Student: The target is riboflavin kinase from a Bacteroidales bacterium: MERISPGPINFLFIFTVAAPKGRPEEIMEKTTENQVYAGARLLAESGAVREAGRLLGHAVFVEGLVVEGNHIGRTLGYPTANLRLAGHEQIIPAQGVYVGMVKVGGHWYESMVNIGIRPTLDLEHVTIEAHLFDFNEDIYGEPISIHFLDRIRDEMRFPSLGALKDQLQKDRSESLQRLRAFNLQPKAAEEIIFLKKEGN

The starting nanobody, numbered sequentially, is: QVQLVESGGGLVQAGGSLRLSCGASGTTISNYDFGWYRQASGKQRELVASIYRDGSTHYADSVKGRFTISRDNAKNTVYLQMNSLKPEDTAVYYCKALFNVPFNSLSYWGQGTQVTVSS

This is the structural model for those sequences.
């Protein structure tokens, strides 16, 4: 279990308060909003995406484009979409496997999501990879957003493809179970999952 | 179980050539990326050549123009042709296979083959 220790306060937020313009109440509200965002970032970067979402008023999410990934997933029954992040700065949750919701093509899909370190032959790269439940369309090149609801587990090493497939099946079961508890109240699911439906 | 076995190492005079082979068993290699790494005594292991499943290759500067990586999927084997060998190429050479899978990567190392280049 690796958690990001609480880091020092973001110095940029301090400088923002130190050079105020306008009335004190407006400055205090902006400072509080910055502190909430900084707190949510620390939580999400430690893997606590559910708590980060409570602070933000909406799920932590990332957005970008679907890029070509490894096609072996379709053979295993777990096709995945790899995300290339959009150019703006985004909160990236800790490595792990998450249950979430994915928006693509104007529609929402239940999903499980991995944020992982993938070795290349020379380097390591962070990857963001989603498996959309009950979904079988090619979405290469489409805009996508991934909204993180809860963290299921740490990354694991596997001795074989069979062991990996078994774990993916467990992950799917755990994800669906958490989604049902999370979505037992349809309006609450929209408030919790989509506290801000408009692209947040 | 996937295994990689390197072969083709040995003793060679400077200026000579060797061809290393990395034979795979327990899988077919068509979906794998491969790298040849080397580790000289007392030094860190370094990547010297890579070949991706799409056939593209990359080489460390120290070996460009002298080493060539290739793959033969029908023989389930990856090769490293080493020409114009120098004493500085002396090292244990390792083959690594990398396989990207959903939510993970699987990687495998061979046990290594010694290459010794005498002056």
């Amino acid at each position: 279990m690796e958690r990001i220790s609480p880091g020092p306060i973001n110095f940029l937020f301090i400088f923002t308060v130190a050079a105020p313009k306008g009335r004190p109440e407006e400055i205090m509200e902006k400072t509080t909003e910055n502190q909430v965002y900084a707190g949510a970032r620390l939580l999400a970067e430690s893997g606590a995406v559910r708590e980060a979402g409570r602070l933000l008023g909406h799920a932590v999410f990332v957005e970008g484009l679907v890029v070509e990934g490894n096609h072996i997933g379709r053979t295993l029954g777990y096709p995945t979409a790899n995300l290339r992040l959009a150019g703006h700065e985004q909160i990236i949750p800790a490595q792990g496997v998450y249950v979430g919701m994915v928006k693509v093509g104007g529609h929402w899909y239940e999903s499980m999501v991995n944020i992982g370190i993938r070795p290349t032959l020379d380097l390591e790269h962070v990857t963001i990879e989603a498996h959309l439940f009950d979904f079988n369309e090619d979405i290469y090149g489409e805009p996508i957003s991934i909204h993180f609801l809860d963290r299921i587990r740490d990354e694991m090493r596997f001795p074989s493809l069979g062991a990996l497939k078994d774990q993916l099946q467990k992950d799917r079961s755990e994800s669906l179970q958490r989604l049902r508890a999370f979505n037992l109240q349809p309006k609450a699911a929209e408030e919790i999952i989509f506290l801000k439906k408009e692209g947040n | 179980q996937v295994q990689l076995v390197e072969s083709g190492g040995g003793l060679v005079q400077a200026g000579g050539s060797l061809r290393l082979s990395c034979g795979a068993s327990g899988t077919t290699i068509s979906n794998y990326d491969f790298g040849w790494y080397r580790q000289a005594s007392g030094k860190q292991r370094e990547l010297v050549a890579s070949i991706y499943r799409d056939g593209s290759t990359h080489y460390a500067d120290s070996v460009k123009g002298r080493f060539t990586i290739s793959r033969d999927n029908a023989k389930n084997t990856v090769y490293l042709q080493m020409n114009s060998l120098k004493p500085e190429d002396t090292a244990v050479y390792y083959c690594k296979a990398l396989f990207n899978v959903p939510f993970n990567s699987l990687s495998y190392w061979g046990q290594g083959t010694q290459v010794t280049v005498s002056s």

Tutor: All structures here are computed, and every binding outcome is a prediction from a modelled interface, not a measurement.

Student: What do F34→I in CDR1 and P102→S and F103→L in CDR3 do?

Tutor: They give a large predicted loss, leaving no reliable pose. Originally, F34 only grazes target L121, but P102 rests against target G73, L76, Y78 and L168, and F103 fills a pocket including target V97, M112, V113 and L168. Shrinking that ring and freeing the proline's backbone may both contribute.

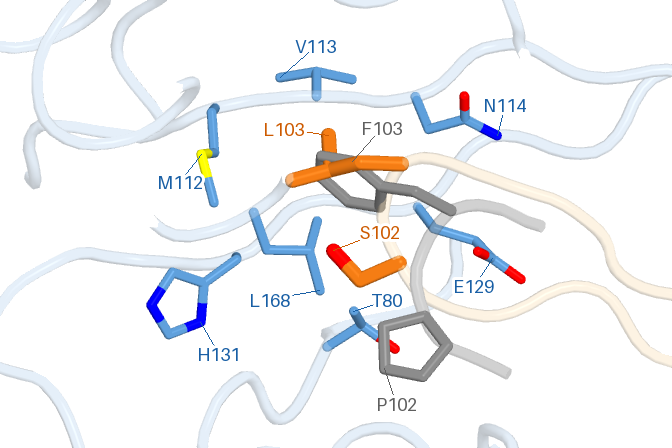
F103→L and P102→S near target M112, V113 and L168, with old side chains gray, new ones orange and target residues blue. In every panel, a dashed line is a polar contact in that particular model; a bond that most other predictions lack is treated as absent in the text.

Student: How about V101→K, F103→N and S105→Y, all in CDR3?

Tutor: This mutant is predicted to bind far more weakly and cannot be placed confidently. V101 normally sits among target I72, L161 and L164. Putting a charge there and an amide in F103's pocket probably suits neither greasy site. S105 has little contact to lose.

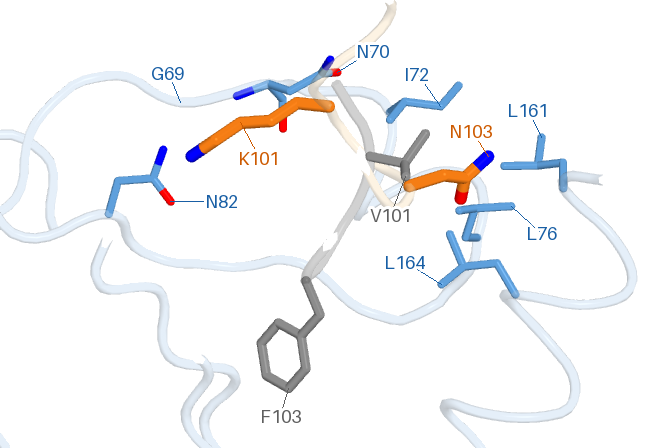
F103→N and V101→K, overlaid on the earlier pose, near target I72, L161 and L164.

Student: And L106→F alone, in CDR3?

Tutor: The modelled interaction gets stronger, making this the running best. Leucine reaches only target L161, whereas phenylalanine also covers F158 and S160, suggesting that a broad ring fits this surface better. Binder N104 gains contact with target L164 but loses a backbone hydrogen bond to target R118.

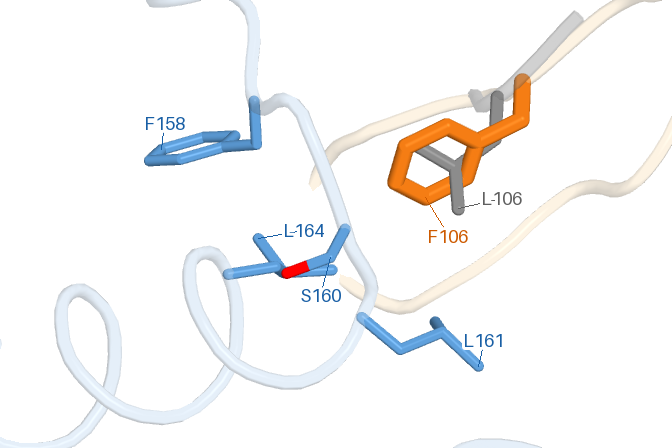
L106→F beside target F158, S160 and L161.

Student: What about F34→L, P102→K, F103→Y and F106→L?

Tutor: A large predicted loss, with no dependable pose. Reverting position 106 presumably gives up the last gain, while lysine and a hydroxyl bring polarity to the largely nonpolar sites of P102 and F103. Their separate costs are unknown.

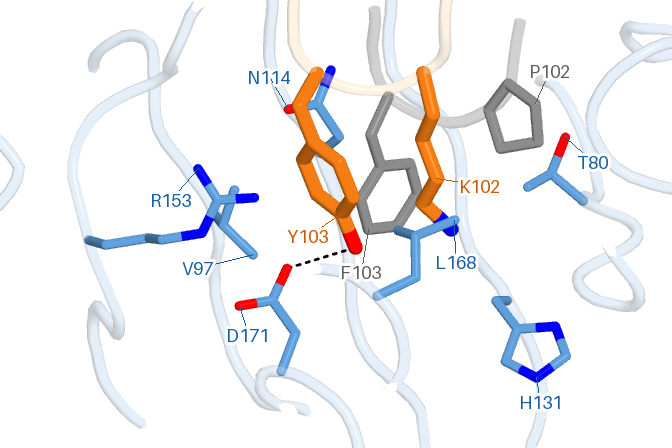
F103→Y and P102→K near target V97, N114 and L168.

Student: Suppose we combine S30→I in CDR1 with F99→L and S105→D in CDR3.

Tutor: That mutant is predicted to bind more tightly and becomes the running best. Where serine just brushes target P119, aspartate lies against it and forms salt bridges with target R118 and R157. Position 99 keeps target I72 but loses L161, and position 30 makes no lasting contact either way. Charge pairing is the likeliest explanation, though it isn't isolated.

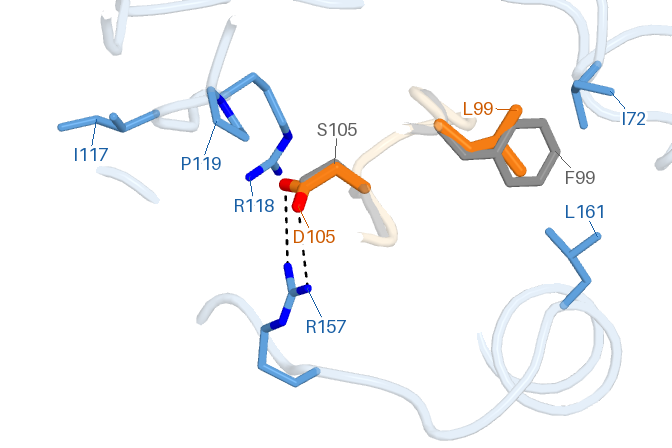
S105→D and F99→L with target I72, R118, P119 and R157.

Student: What follows from Y52→D in CDR2, with K96→Y and V101→T in CDR3?

Tutor: The modelled interaction gets weaker. Position 52 loses target L121, although Y96 now leans on it. T101 keeps valine's neighbours and adds a backbone hydrogen bond to target N70, but carries a hydroxyl into nonpolar surroundings. That, or the missing Y52 ring, could outweigh the new contacts.

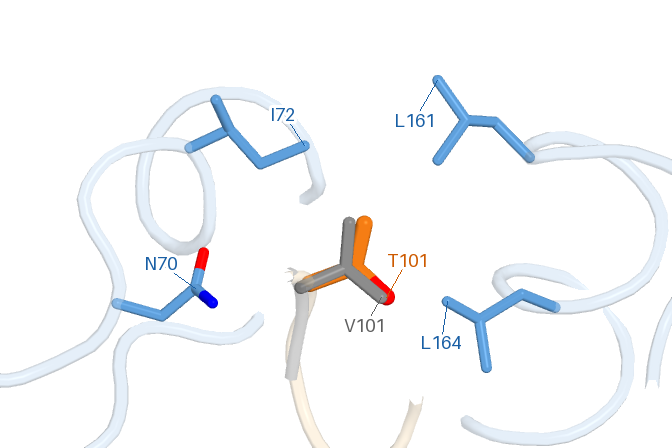
V101→T among target N70, I72, L161 and L164.

Student: And D33→I in CDR1, with L98→V, N104→H and F106→Y in CDR3?

Tutor: A predicted loss. I33 still meets target L121, and both H104 and Y106 add hydrogen bonds to the target backbone. However, V98 loosens leucine's hold on target P119 and T120, Y106 gives up phenylalanine's snug contacts, and binder Y52 leaves target L121. The extra bonds apparently don't repay the lost packing.

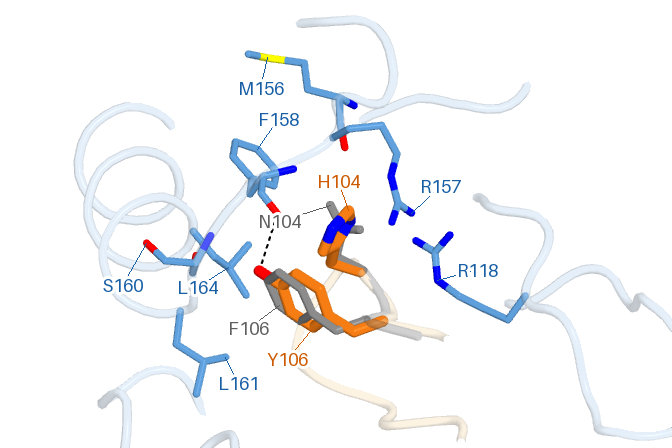
N104→H and F106→Y near target M156, F158 and S160.

Student: How do F103→I, N104→R and D105→L fare?

Tutor: Predicted binding is much weaker, and the pose is uncertain. The pocket loses its ring, and leucine cannot form D105's salt bridges. Arginine at 104 also adds positive charge near target R118 and R157, which may repel it.

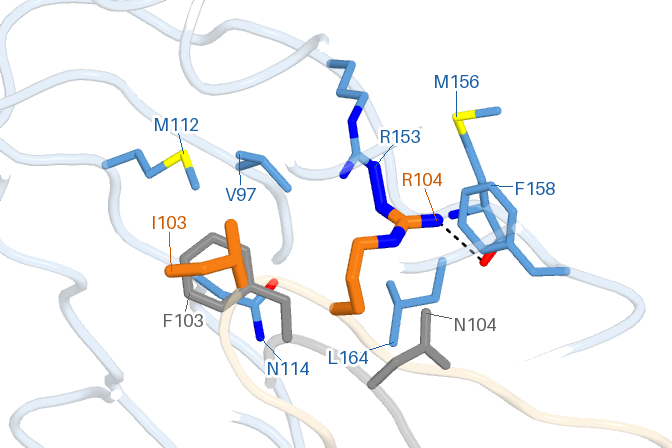
F103→I and N104→R near target M112, R153 and F158.

Student: What about G35→R in CDR1, with V101→Y and D105→L?

Tutor: The modelled interaction weakens sharply, with no trustworthy placement. Again the salt-bridging aspartate is gone. Bulky residues may also crowd the spots where G35 skims target L121 and V101 nestles against target I72, L161 and L164.

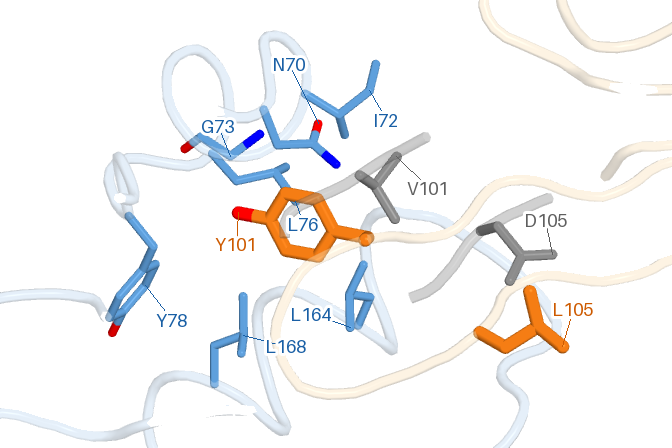
V101→Y and D105→L near target I72, L76 and L164.

Student: And N100→A, F103→Y, N104→E and F106→L, within CDR3?

Tutor: These bring a large predicted loss and no settled pose. N100 has only glancing contacts, but F106's ring disappears, and glutamate replaces an amide that hydrogen-bonds to target M156. Tyrosine's hydroxyl may not fit the pocket at 103, though other replacements accompany it both times.

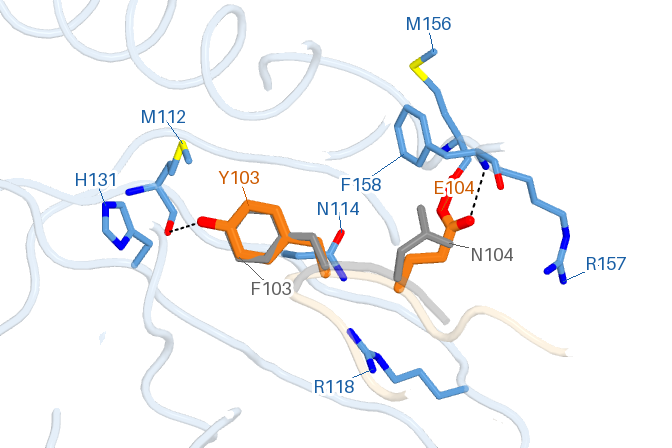
F103→Y and N104→E near target M112, H131 and M156.

Student: What happens with D33→W, F103→Q and N104→M?

Tutor: The mutant is predicted to bind far more weakly, without a credible pose. Glutamine is probably a poor substitute for a buried ring, tryptophan may crowd target L121, and methionine lacks N104's amide.

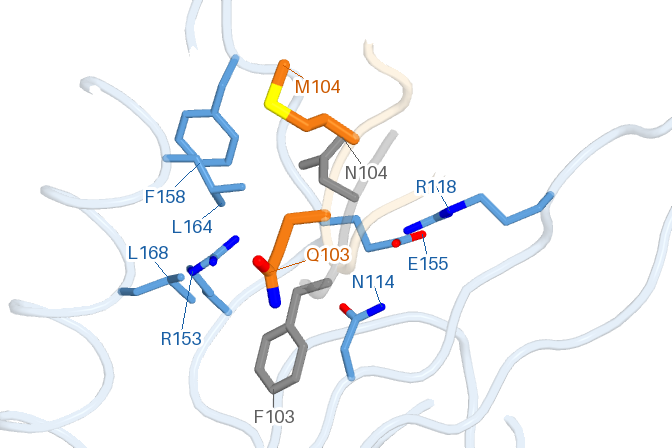
F103→Q and N104→M near target N114, F158 and L168.

Student: What does N104→S do by itself?

Tutor: Predicted binding is essentially unchanged, so the running best stays. Serine keeps contact with target F158 but drops target L164 and the hydrogen bond to the M156 backbone. That bond seems dispensable, perhaps offset by a new one between binder N100's backbone and target N70.

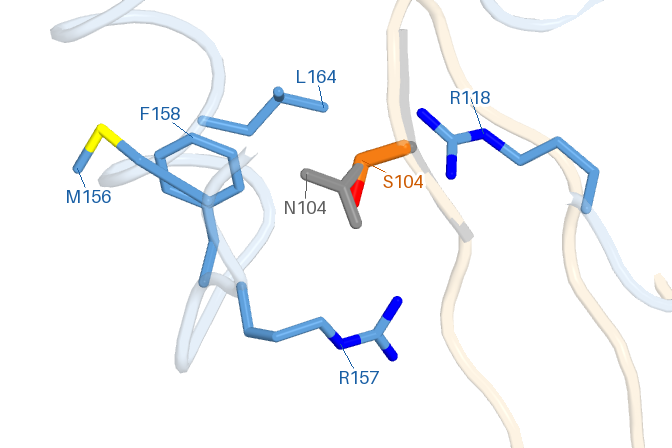
N104→S beside target M156, F158 and L164.

Student: And N104→S together with L99→I, V101→I and D105→S?

Tutor: Here the modelled interaction gets weaker. Both isoleucines retain their predecessors' partners, and S104 is neutral alone. S105 touches target P119 but forms no salt bridges, which again points to aspartate's charge, without proving it.

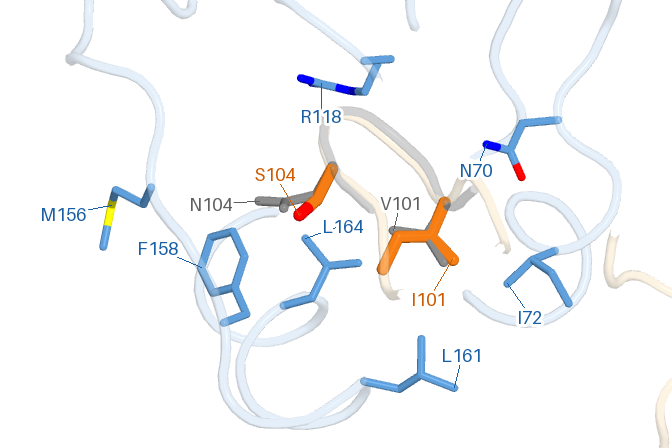
V101→I and N104→S near target I72, F158 and L164.

Student: What about D33→G, F34→L and F103→I?

Tutor: A predicted loss, though this mutant keeps a pose. I103 retains the backbone hydrogen bond to target E129 and touches target N114, L164 and L168, but no longer reaches V97, M112 or V113. It seems too short to fill the pocket. G33 also loosens contact with target L121, which position 34 still only skims.

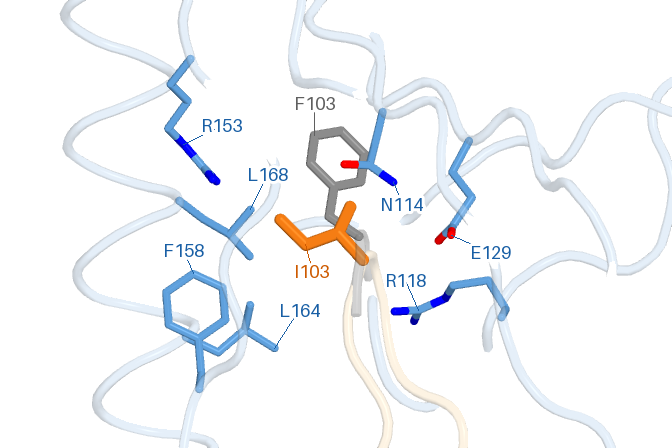
F103→I with target N114, E129, L164 and L168.

Student: How does F106→I compare?

Tutor: It is predicted to bind more weakly. Isoleucine keeps target S160 and L161 but misses F158, as leucine does. Both single replacements at this position suggest that reaching that target ring matters.

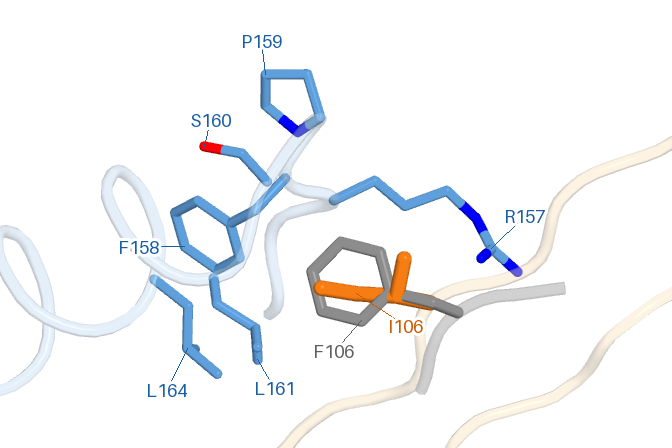
F106→I beside target F158, S160 and L161.

Student: And R53→K and H58→S in CDR2, with N104→S and S107→Q in CDR3?

Tutor: A predicted gain, and all four are carried forward. Glutamine reaches target P119, where serine has no lasting contact. S104 again keeps only target F158, and positions 53 and 58 have no stable partners before or after. Q107 is a plausible contributor, but no mutant isolates it.

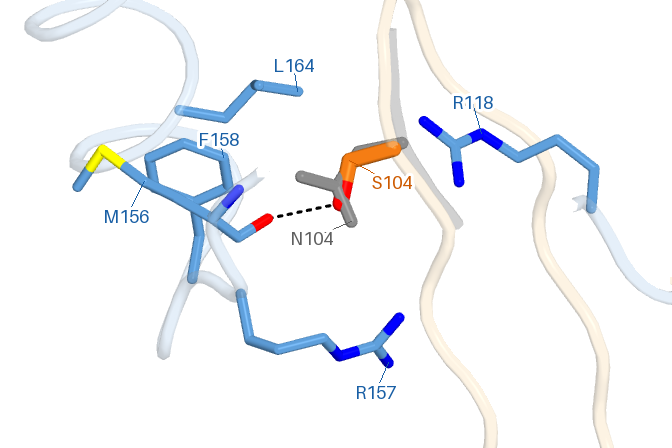
N104→S near target M156, R157 and F158.

Student: Which design is best overall?

Tutor: That last mutant, which has a confident modelled interface and is predicted to bind far more tightly than the start. It carries S30→I, R53→K, H58→S, F99→L, N104→S, S105→D, L106→F and S107→Q.

Its sequence is: QVQLVESGGGLVQAGGSLRLSCGASGTTIINYDFGWYRQASGKQRELVASIYKDGSTSYADSVKGRFTISRDNAKNTVYLQMNSLKPEDTAVYYCKALLNVPFSDFQYWGQGTQVTVSS

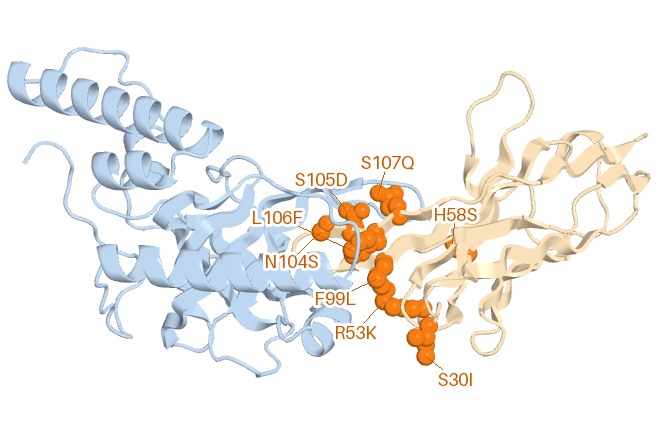
The whole final complex, with the target pale blue, the binder pale orange and side chains differing from the start as orange spheres.

Student: So what does this target want from a binder?

Tutor: The predictions favor a largely nonpolar CDR3 with one well-placed negative charge. They favor phenylalanine at 103, filling the target's V97, M112 and V113 pocket, preceded by compact V101 and P102 against the target's leucines. Every mutant replacing F103 is a predicted loss, although each has other replacements too. The best-isolated preference is phenylalanine at 106, reaching target F158, while aspartate at 105 appears to suit target R118 and R157.

Around that core, binder Y37, L47, Y52 and L98 hold the target's P119 to D122 stretch. Position 104 accepts asparagine or serine, and glutamine at 107 may help. The predictions argue against polar or smaller residues at 103, charge or bulk at 101 and 102, removing the charge at 105, and trading close packing for extra hydrogen bonds.